Biochemist: The starting design is a nanobody against a bacterial DUF2262 domain-containing protein.

Target sequence: MTKAELETITVWDENGLGNLSLFIPLFSESLNVVLFPDYDQPREVTDKMTAIVNDLLQIKPEQLGRVKELLWEECLFAFHVADYGVEQQEGETHVEAHLREFGISNAEDALSKGTIKEIHIADEFTNRYAEIKVDTCSDNYISLVVKNGRIIDFGDDGVHLGWFEEDDLYLHKKRQKLMAE

Starting nanobody: QVQLQQSGGGLVQAGGSLRLSCAASGRKYRNSARGWFRQAPGKEREFVGGISRFGILTTYADSVRGRFTISRDDAKATVYLQMNSLKPEDTAVYYCATGFSSRFRRYPFFAGIWGQGTQVTVSS

Folding the sequences together gives this model.
């Protein structure tokens, strides 16, 4: 897409954010996309926003495997570190009880029982970032982080994209440490 | 529909302590990140601190660092703000919100889910 085409379909809201609908080939569906201008910048589509939109449109269908892996990892992490109030049956671990209660058996289930909600595009960093917002199968709201056209990791609504500027594995390392404890 | 129910607050003398609570209704946001904000009369709402999903990360405004502590009890879907060594300048209405992100500190918080607010008054 060109910058001009993108501007034509973008509607700017009262909070200074750009809203548009795009068909996203990776998910075979149309999603709401929200453009976040850098601080004090005018309400307009930038070259970087356009580049990030084109990154999203060019993510190959093979990347869906990566999405499934990350959503499965999120599910196991969530059920490992938290108590959702699920009653354990005899012979079950904490995680097993939660997988049973939520009906999740594998990465396919992690994707199919979640919902892709919308996409946020950040214009404030040197690298190109998008966040794919997901209501997960574990009842959490997270971001799949796209950096320069590649899905690298996930984080929650408290994630700071600046952590990925130097280390794609920053949050992954944090989670692995907690999983080992 | 998700609601954040706040409790705690009130009047306390300088140097005292208070604990605020923020409970989420329903399962969907039980483990979500939470932010605390405050608004004094005639001032803009300011960030106080936040806690990430599952408590992996906590963040505090410089004005409260070392005095305030955020914790969570996910079984009760509740986040706490423990306020120690309170000062008259801490007097404000305190709000909790879900959907906190460090990125959102550059923009208004857009989660759309806020607690009703709790008055904290610190007398000299």
């Amino acid at each position: 897409m060109t910058k001009a085409e993108l501007e034509t379909i973008t509607v700017w809201d009262e909070n200074g954010l750009g809203n548009l609908s795009l068909f996203i080939p990776l998910f075979s569906e149309s999603l709401n996309v929200v453009l976040f201008p850098d601080y004090d910048q005018p309400r307009e589509v930038t070259d970087k926003m356009t580049a990030i939109v084109n990154d999203l449109l060019q993510i190959k269908p093979e990347q869906l495997g990566r999405v499934k892996e990350l959503l499965w990892e999120e599910c196991l992490f969530a059920f490992h570190v938290a108590d959702y109030g699920v009653e354990q049956q005899e012979g079950e671990t904490h995680v097993e009880a939660h997988l049973r209660e939520f009906g999740i058996s594998n990465a396919e289930d992690a994707l199919s029982k979640g919902t892709i909600k919308e996409i946020h595009i950040a214009d404030e960093f040197t690298n190109r970032y998008a966040e794919i917002k997901v209501d997960t199968c574990s009842d959490n709201y997270i971001s799949l982080v796209v950096k320069n056209g590649r899905i690298i990791d996930f984080g929650d609504d408290g994630v700071h994209l600046g952590w990925f500027e130097e280390d794609d594995l920053y949050l992954h390392k944090k989670r692995q440490k907690l999983m080992a404890e | 529909q998700v609601q954040l129910q706040q409790s705690g607050g009130g009047l306390v003398q300088a140097g005292g302590s208070l604990r605020l609570s923020c409970a989420a209704s329903g399962r969907k946001y039980r483990n979500s990140a939470r932010g605390w904000f405050r608004q004094a009369p005639g001032k803009e709402r300011e960030f106080v601190g936040g806690i990430s999903r599952f408590g992996i990360l906590t963040t505090y405004a410089d004005s409260v660092r070392g005095r305030f502590t955020i914790s969570r009890d996910d079984a009760k879907a509740t986040v706490y703000l423990q306020m120690n060594s309170l000062k008259p300048e801490d007097t404000a209405v305190y709000y909790c919100a879900t959907g906190f992100s460090s990125r959102f500190r550059r923009y208004p918080f857009f989660a759309g889910i806020w607690g009703q607010g709790t008055q904290v008054t610190v007398s000299s």

How does it sit?

Structural biologist: CDR1 reaches the target's Tyr84 and Asp135, CDR2 lies against its helix around Phe77, and CDR3 covers its strand residues Leu17 and Phe36 and nearby acidic groups. Numbering is sequential along each chain, not an antibody scheme. Every structure and binding outcome here is computed rather than measured.

Biochemist: Take F100E+F110R in CDR3. Phe100 grazes the target's Asp157 and Gly158, while Phe110 rests on its Leu17 and Phe36. What is the predicted effect on binding?

Structural biologist: None. Both new residues hydrogen-bond to target His120, and Arg110 keeps the packing while pairing with target Glu118. The cost of burying charges may cancel these gains. The starting design stays.

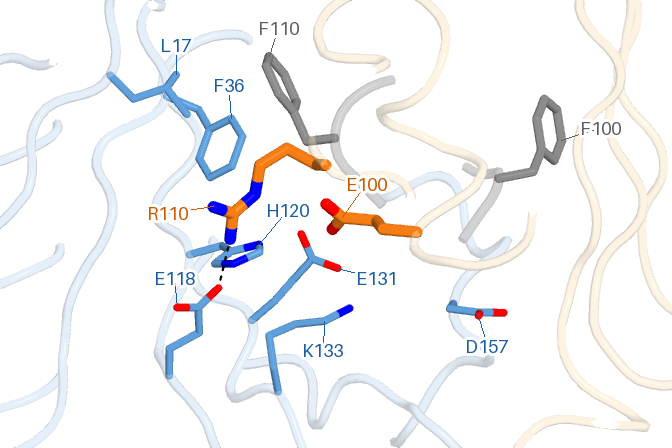
F100E+F110R, with old side chains gray, new ones orange and target residues blue, including Leu17, Phe36, Glu118 and His120. Only one of the repeated predictions is pictured each time, with dashes for its possible hydrogen bonds; the text counts only contacts that most of the models share.

Biochemist: Arg27 in CDR1 touches the target's Tyr84 and Phe102, and Phe54 in CDR2 covers its Phe77, Ala78, Val81 and Ala82. Does R27P+F54S give better affinity than the start?

Structural biologist: No, poorer predicted affinity, and no reliable pose emerges. Serine may leave the hydrophobic patch uncovered, or proline may distort CDR1.

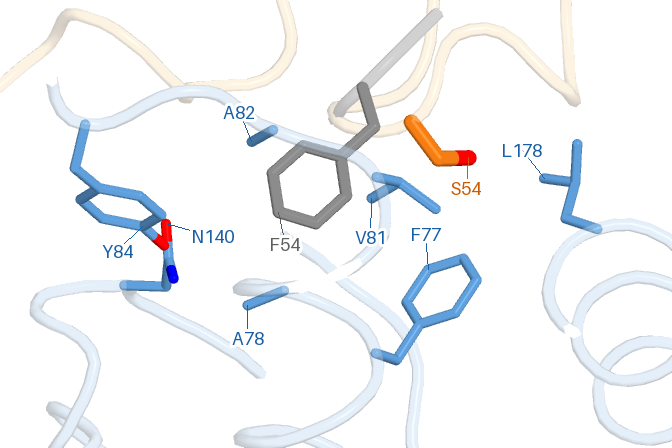
F54S beside target Phe77, Ala78, Val81 and Ala82.

Biochemist: In CDR3, Arg103 touches target Phe36 and pairs with Glu131, while Phe110 lies on target Leu17 and Phe36. Would R103S+F110Y outcompete the starting design?

Structural biologist: Yes, it is predicted to, and both mutations carry forward. Ser103 still touches Phe36. Tyr110 extends its packing to target Val34 and His120 and hydrogen-bonds to Glu118. A hydroxyl-tipped ring plausibly suits a hydrophobic patch with a polar rim, though neither mutation can take sole credit.

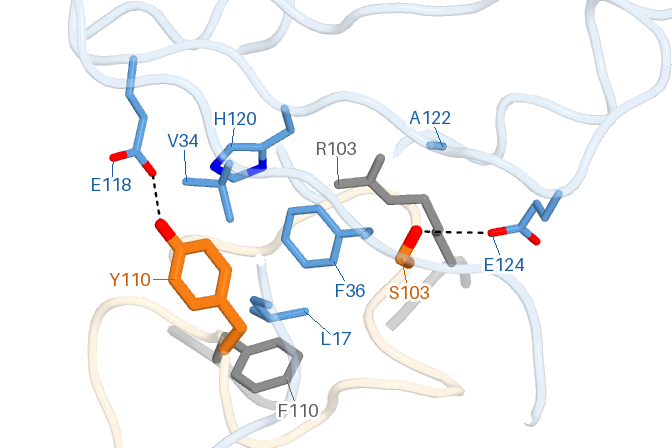
R103S+F110Y with target Leu17, Val34, Phe36, Glu118 and His120.

Biochemist: F54W+F109A changes the ring on the target's Phe77 patch and a CDR3 ring lying against its Asn15 and Leu17. What is the expected consequence?

Structural biologist: Decline, and a large one. Trp54 touches the same patch, but Ala109 only brushes Asn15. Lost packing at 109 is a likely cause, although tryptophan could also fit poorly.

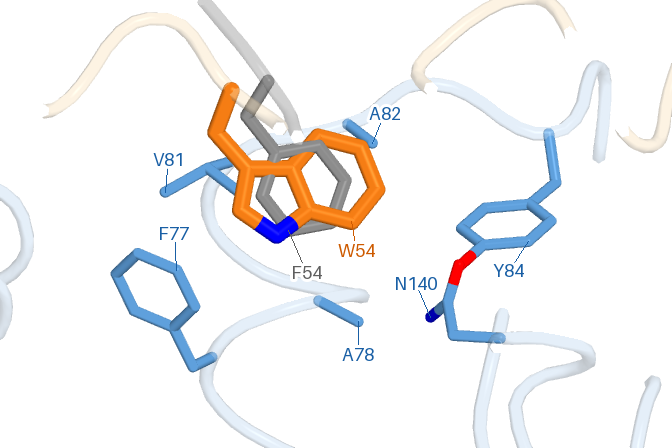
F54W with target Phe77, Ala78, Val81 and Ala82.

Biochemist: Arg106 in CDR3 hydrogen-bonds to the target's Pro37 backbone, touches Asp38 and Tyr39, and pairs with Glu124. Does R106K improve affinity over the best design so far?

Structural biologist: No, predicted affinity is about equal, so arginine stays. Lysine forms salt bridges with Asp38 and Glu124, suggesting that either positive side chain serves this acidic site.

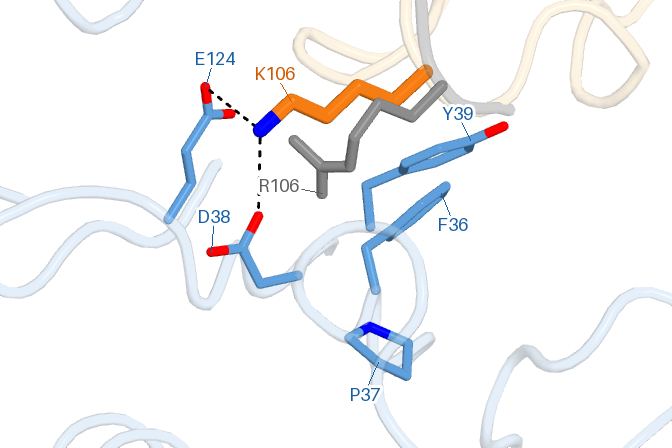
R106K near target Pro37, Asp38, Tyr39 and Glu124.

Biochemist: Lys28 in CDR1 forms a salt bridge with target Asp135. Would the K28L variant outcompete the best design so far?

Structural biologist: No, it is predicted to lose heavily. Its placement is too uncertain to describe contacts, but leucine cannot replace the charge pair, which may help anchor the loop.

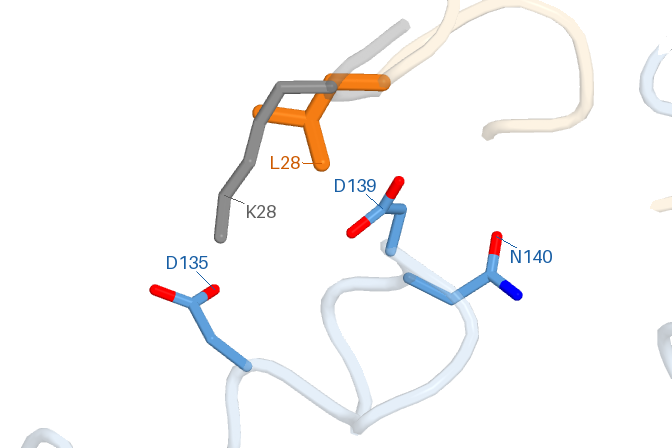
K28L with target Asp135, Asp139 and Asn140.

Biochemist: Ser101 in CDR3 now touches target Phe36 and hydrogen-bonds to His120. A verdict on the modelled effect of S101T?

Structural biologist: Improvement, and it is kept. Thr101 retains Phe36 but loses the hydrogen bond. Elsewhere, binder Arg53 gains a salt bridge with target Asp156, and binder Phe100 switches its backbone bond from target Lys133 to Gly158. The branched side chain may reshape the loop, since its own contacts don't explain the gain.

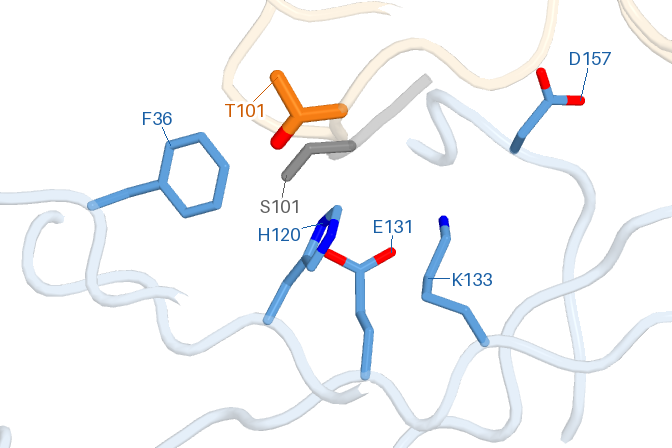
S101T among target Phe36, His120, Lys133 and Asp157.

Biochemist: Ile56 in CDR2 nestles against the target's helical residues Phe77, Lys174 and Leu178. Does I56L give better affinity?

Structural biologist: No, computed affinity is much the same, and isoleucine stays. Leu56 keeps only Leu178, so the exact packing here seems to matter little.

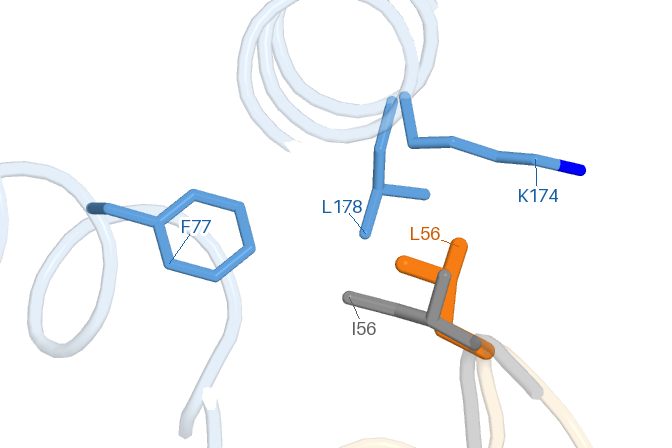
I56L beside target Phe77, Lys174 and Leu178.

Biochemist: Binder Arg27 now touches target Phe102 and pairs with Asp139, while binder Phe109 rests on target Asn15. Would R27H+F109N win against the best design so far?

Structural biologist: No, it is expected to lose by a wide margin. His27 touches Asp139 without a salt bridge, Asn109 hardly reaches Asn15, and binder Tyr29 loses its contacts with target Asp139 and Asn140. Lost charge, lost ring packing or both could be responsible.

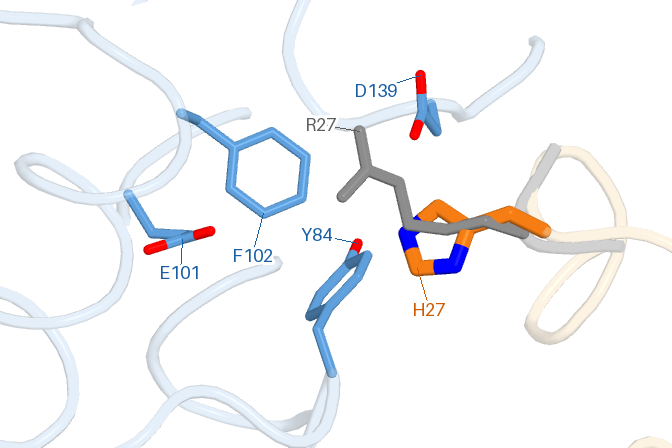
R27H with target Tyr84, Glu101, Phe102 and Asp139.

Biochemist: Leu57 in CDR2 contacts target Trp163 and Lys174, and Phe104 in CDR3 lies on target Gly158. What change is predicted for L57M+F104Y?

Structural biologist: None, so neither is kept. Met57 adds target Tyr170, whereas Tyr104 only skims target Gly158 and His160. A small gain and loss may offset each other.

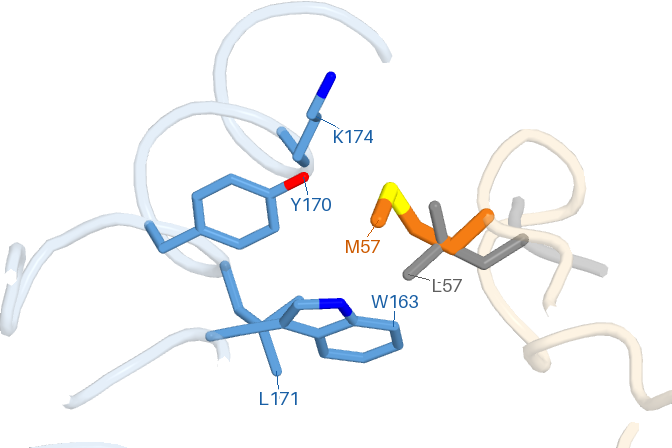
L57M near target Trp163, Tyr170, Leu171 and Lys174.

Biochemist: Gly99 in CDR3 makes a backbone hydrogen bond to target Asp157. Does G99L give better affinity than the best design so far?

Structural biologist: Yes, better predicted affinity, and it carries forward. Leu99 trades that bond for packing against target Gly158. Binder Phe100 returns to target Lys133 and meets Tyr141, while binder Arg53 hydrogen-bonds to target Asn140. Leucine probably fills space and restrains a flexible loop.

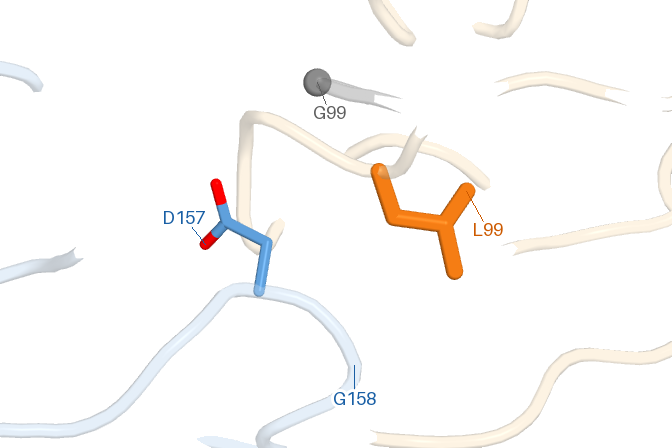
G99L by target Asp157 and Gly158, with the old binder laid onto the new pose.

Biochemist: F100L+F109G replaces the ring on target Tyr141 and the one on target Asn15 and Leu17. Would this variant outcompete the best design so far?

Structural biologist: No, the prediction is that it loses. Leu100 keeps Tyr141 but drops the Lys133 bond, and Gly109 makes no lasting contact. Stripping the side chain from 109 probably costs packing, though this pair alone cannot assign blame.

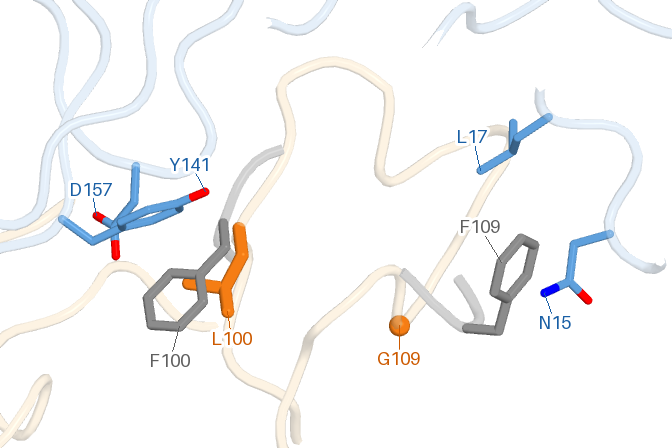
F100L+F109G with target Asn15, Leu17, Tyr141 and Asp157.

Biochemist: Tyr29 in CDR1 hydrogen-bonds to the target's Asp135 and Asp139 backbone and lies against its Asn140 and Tyr141. Binder Ile56 touches target Phe77 and Lys174. Your word for Y29E+I56V?

Structural biologist: Decline, predicted to be steep. Glu29 holds no stable contact, whereas Val56 keeps both partners and adds target Leu178. The likelier cause is replacing a ring with a negative charge beside two target aspartates.

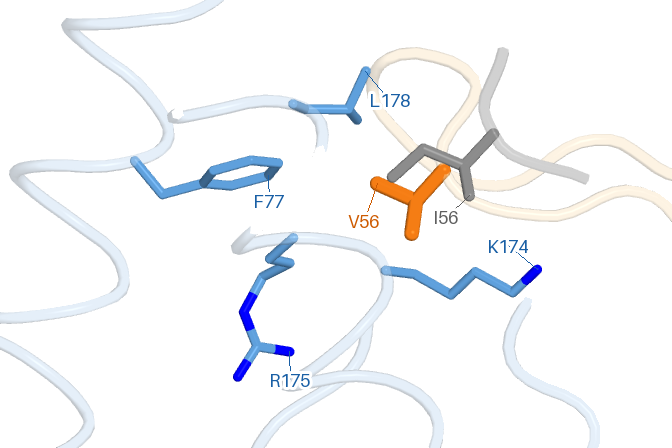
I56V with target Phe77, Lys174, Arg175 and Leu178.

Biochemist: Ser103 in CDR3 sits against target Phe36. Does S103G raise affinity?

Structural biologist: No, modelled affinity is poorer. Gly103 scarcely reaches Phe36, although binder Arg105 picks up target His160. Even a small side chain may supply useful packing, and glycine may loosen the loop.

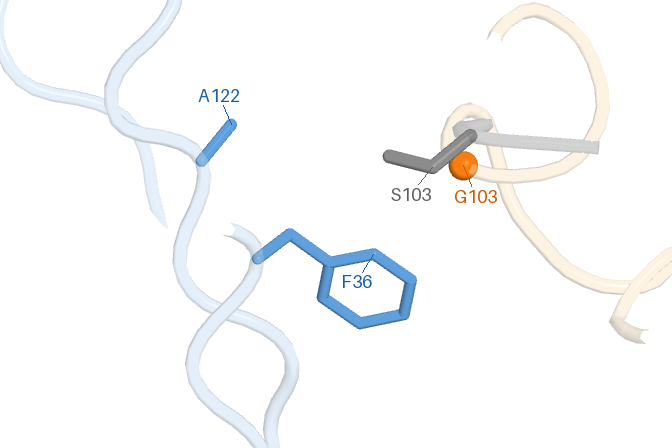
S103G beside target Phe36 and Ala122.

Biochemist: Its neighbour Ser102 hydrogen-bonds to target Glu131 and touches Leu161. Would S102Y outcompete the best design so far?

Structural biologist: No, it is expected to lose. Tyr102 bonds to the target's Ala122 backbone and adds packing that includes Phe125. But the Glu131 hydrogen bond goes, and binder Phe54 loses target Ala78, so the bulk may shift the nanobody.

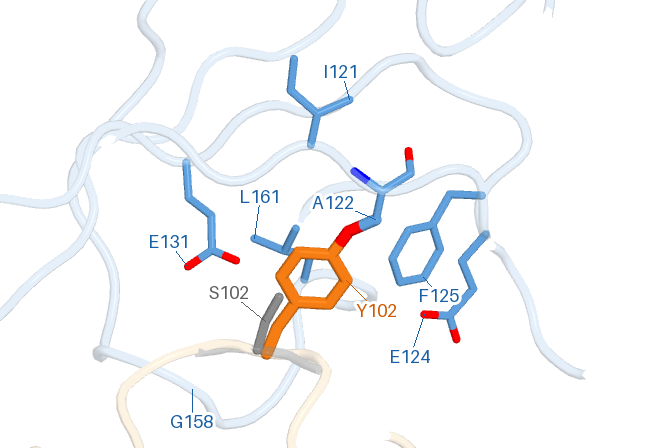
S102Y among target Ala122, Phe125, Glu131 and Leu161.

Biochemist: Consider I56L+F100L, with Ile56 on target Phe77 and Lys174, and Phe100 on target Tyr141 and Lys133. The predicted effect?

Structural biologist: None, and neither is adopted. Leu56 adds target Arg175 and Leu178, while Leu100 keeps Tyr141 without the Lys133 bond. Leucine seems tolerated at 100, which points to F109G as the problem in F100L+F109G.

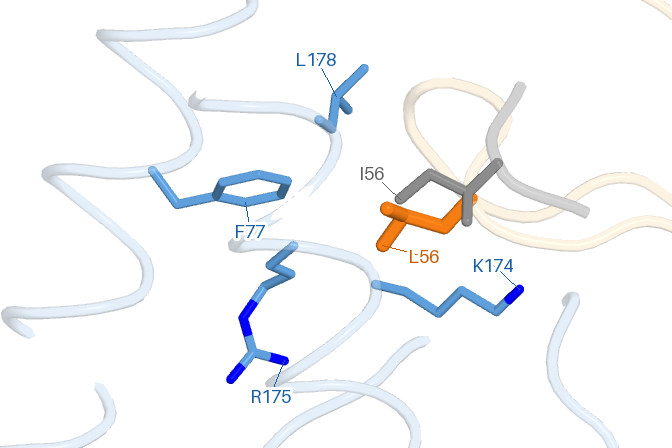
I56L with target Phe77, Lys174, Arg175 and Leu178.

Biochemist: Which design is best overall?

Structural biologist: The one carrying G99L+S101T+R103S+F110Y, which is predicted to bind far better than the start.

Final sequence: QVQLQQSGGGLVQAGGSLRLSCAASGRKYRNSARGWFRQAPGKEREFVGGISRFGILTTYADSVRGRFTISRDDAKATVYLQMNSLKPEDTAVYYCATLFTSSFRRYPFYAGIWGQGTQVTVSS

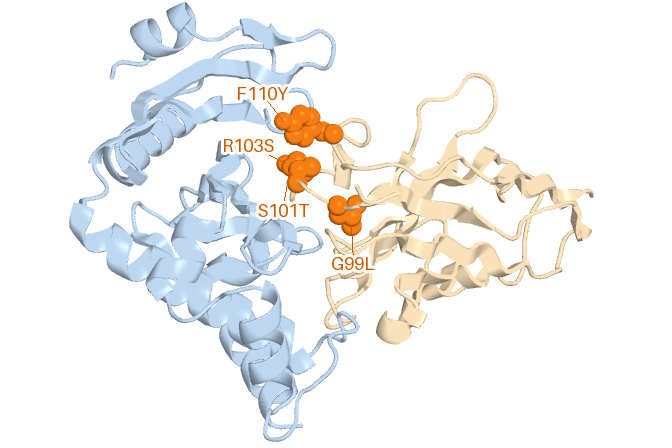
The whole final complex, with the target pale blue, the binder pale orange and side chains that differ from the start as orange spheres.

Biochemist: What does this target want from a binder?

Structural biologist: The predictions favor aromatic cover for its hydrophobic patches: binder Tyr107, Phe109 and Tyr110 around target Leu17 and Phe36, and binder Phe54 on the target's Phe77 helix. Its acidic groups suit positive partners at binder positions 27, 53 and 106, and hydroxyls from binder Tyr29, Ser102 and Tyr110. Binder Lys28 is favored over leucine, although its salt bridge is not evident in the final model.

In CDR3, the predictions favor leucine at 99, threonine at 101, which ends up hydrogen-bonded to target His120, and serine at 102 and 103. Binder positions 56, 57, 100, 104 and 106 appear to tolerate conservative swaps. The predictions argue against tyrosine at 102 and glycine at 103. With less certainty, because those mutations come in pairs, they also argue against an acid at 29 and against replacing the binder's Arg27, Phe54 or Phe109.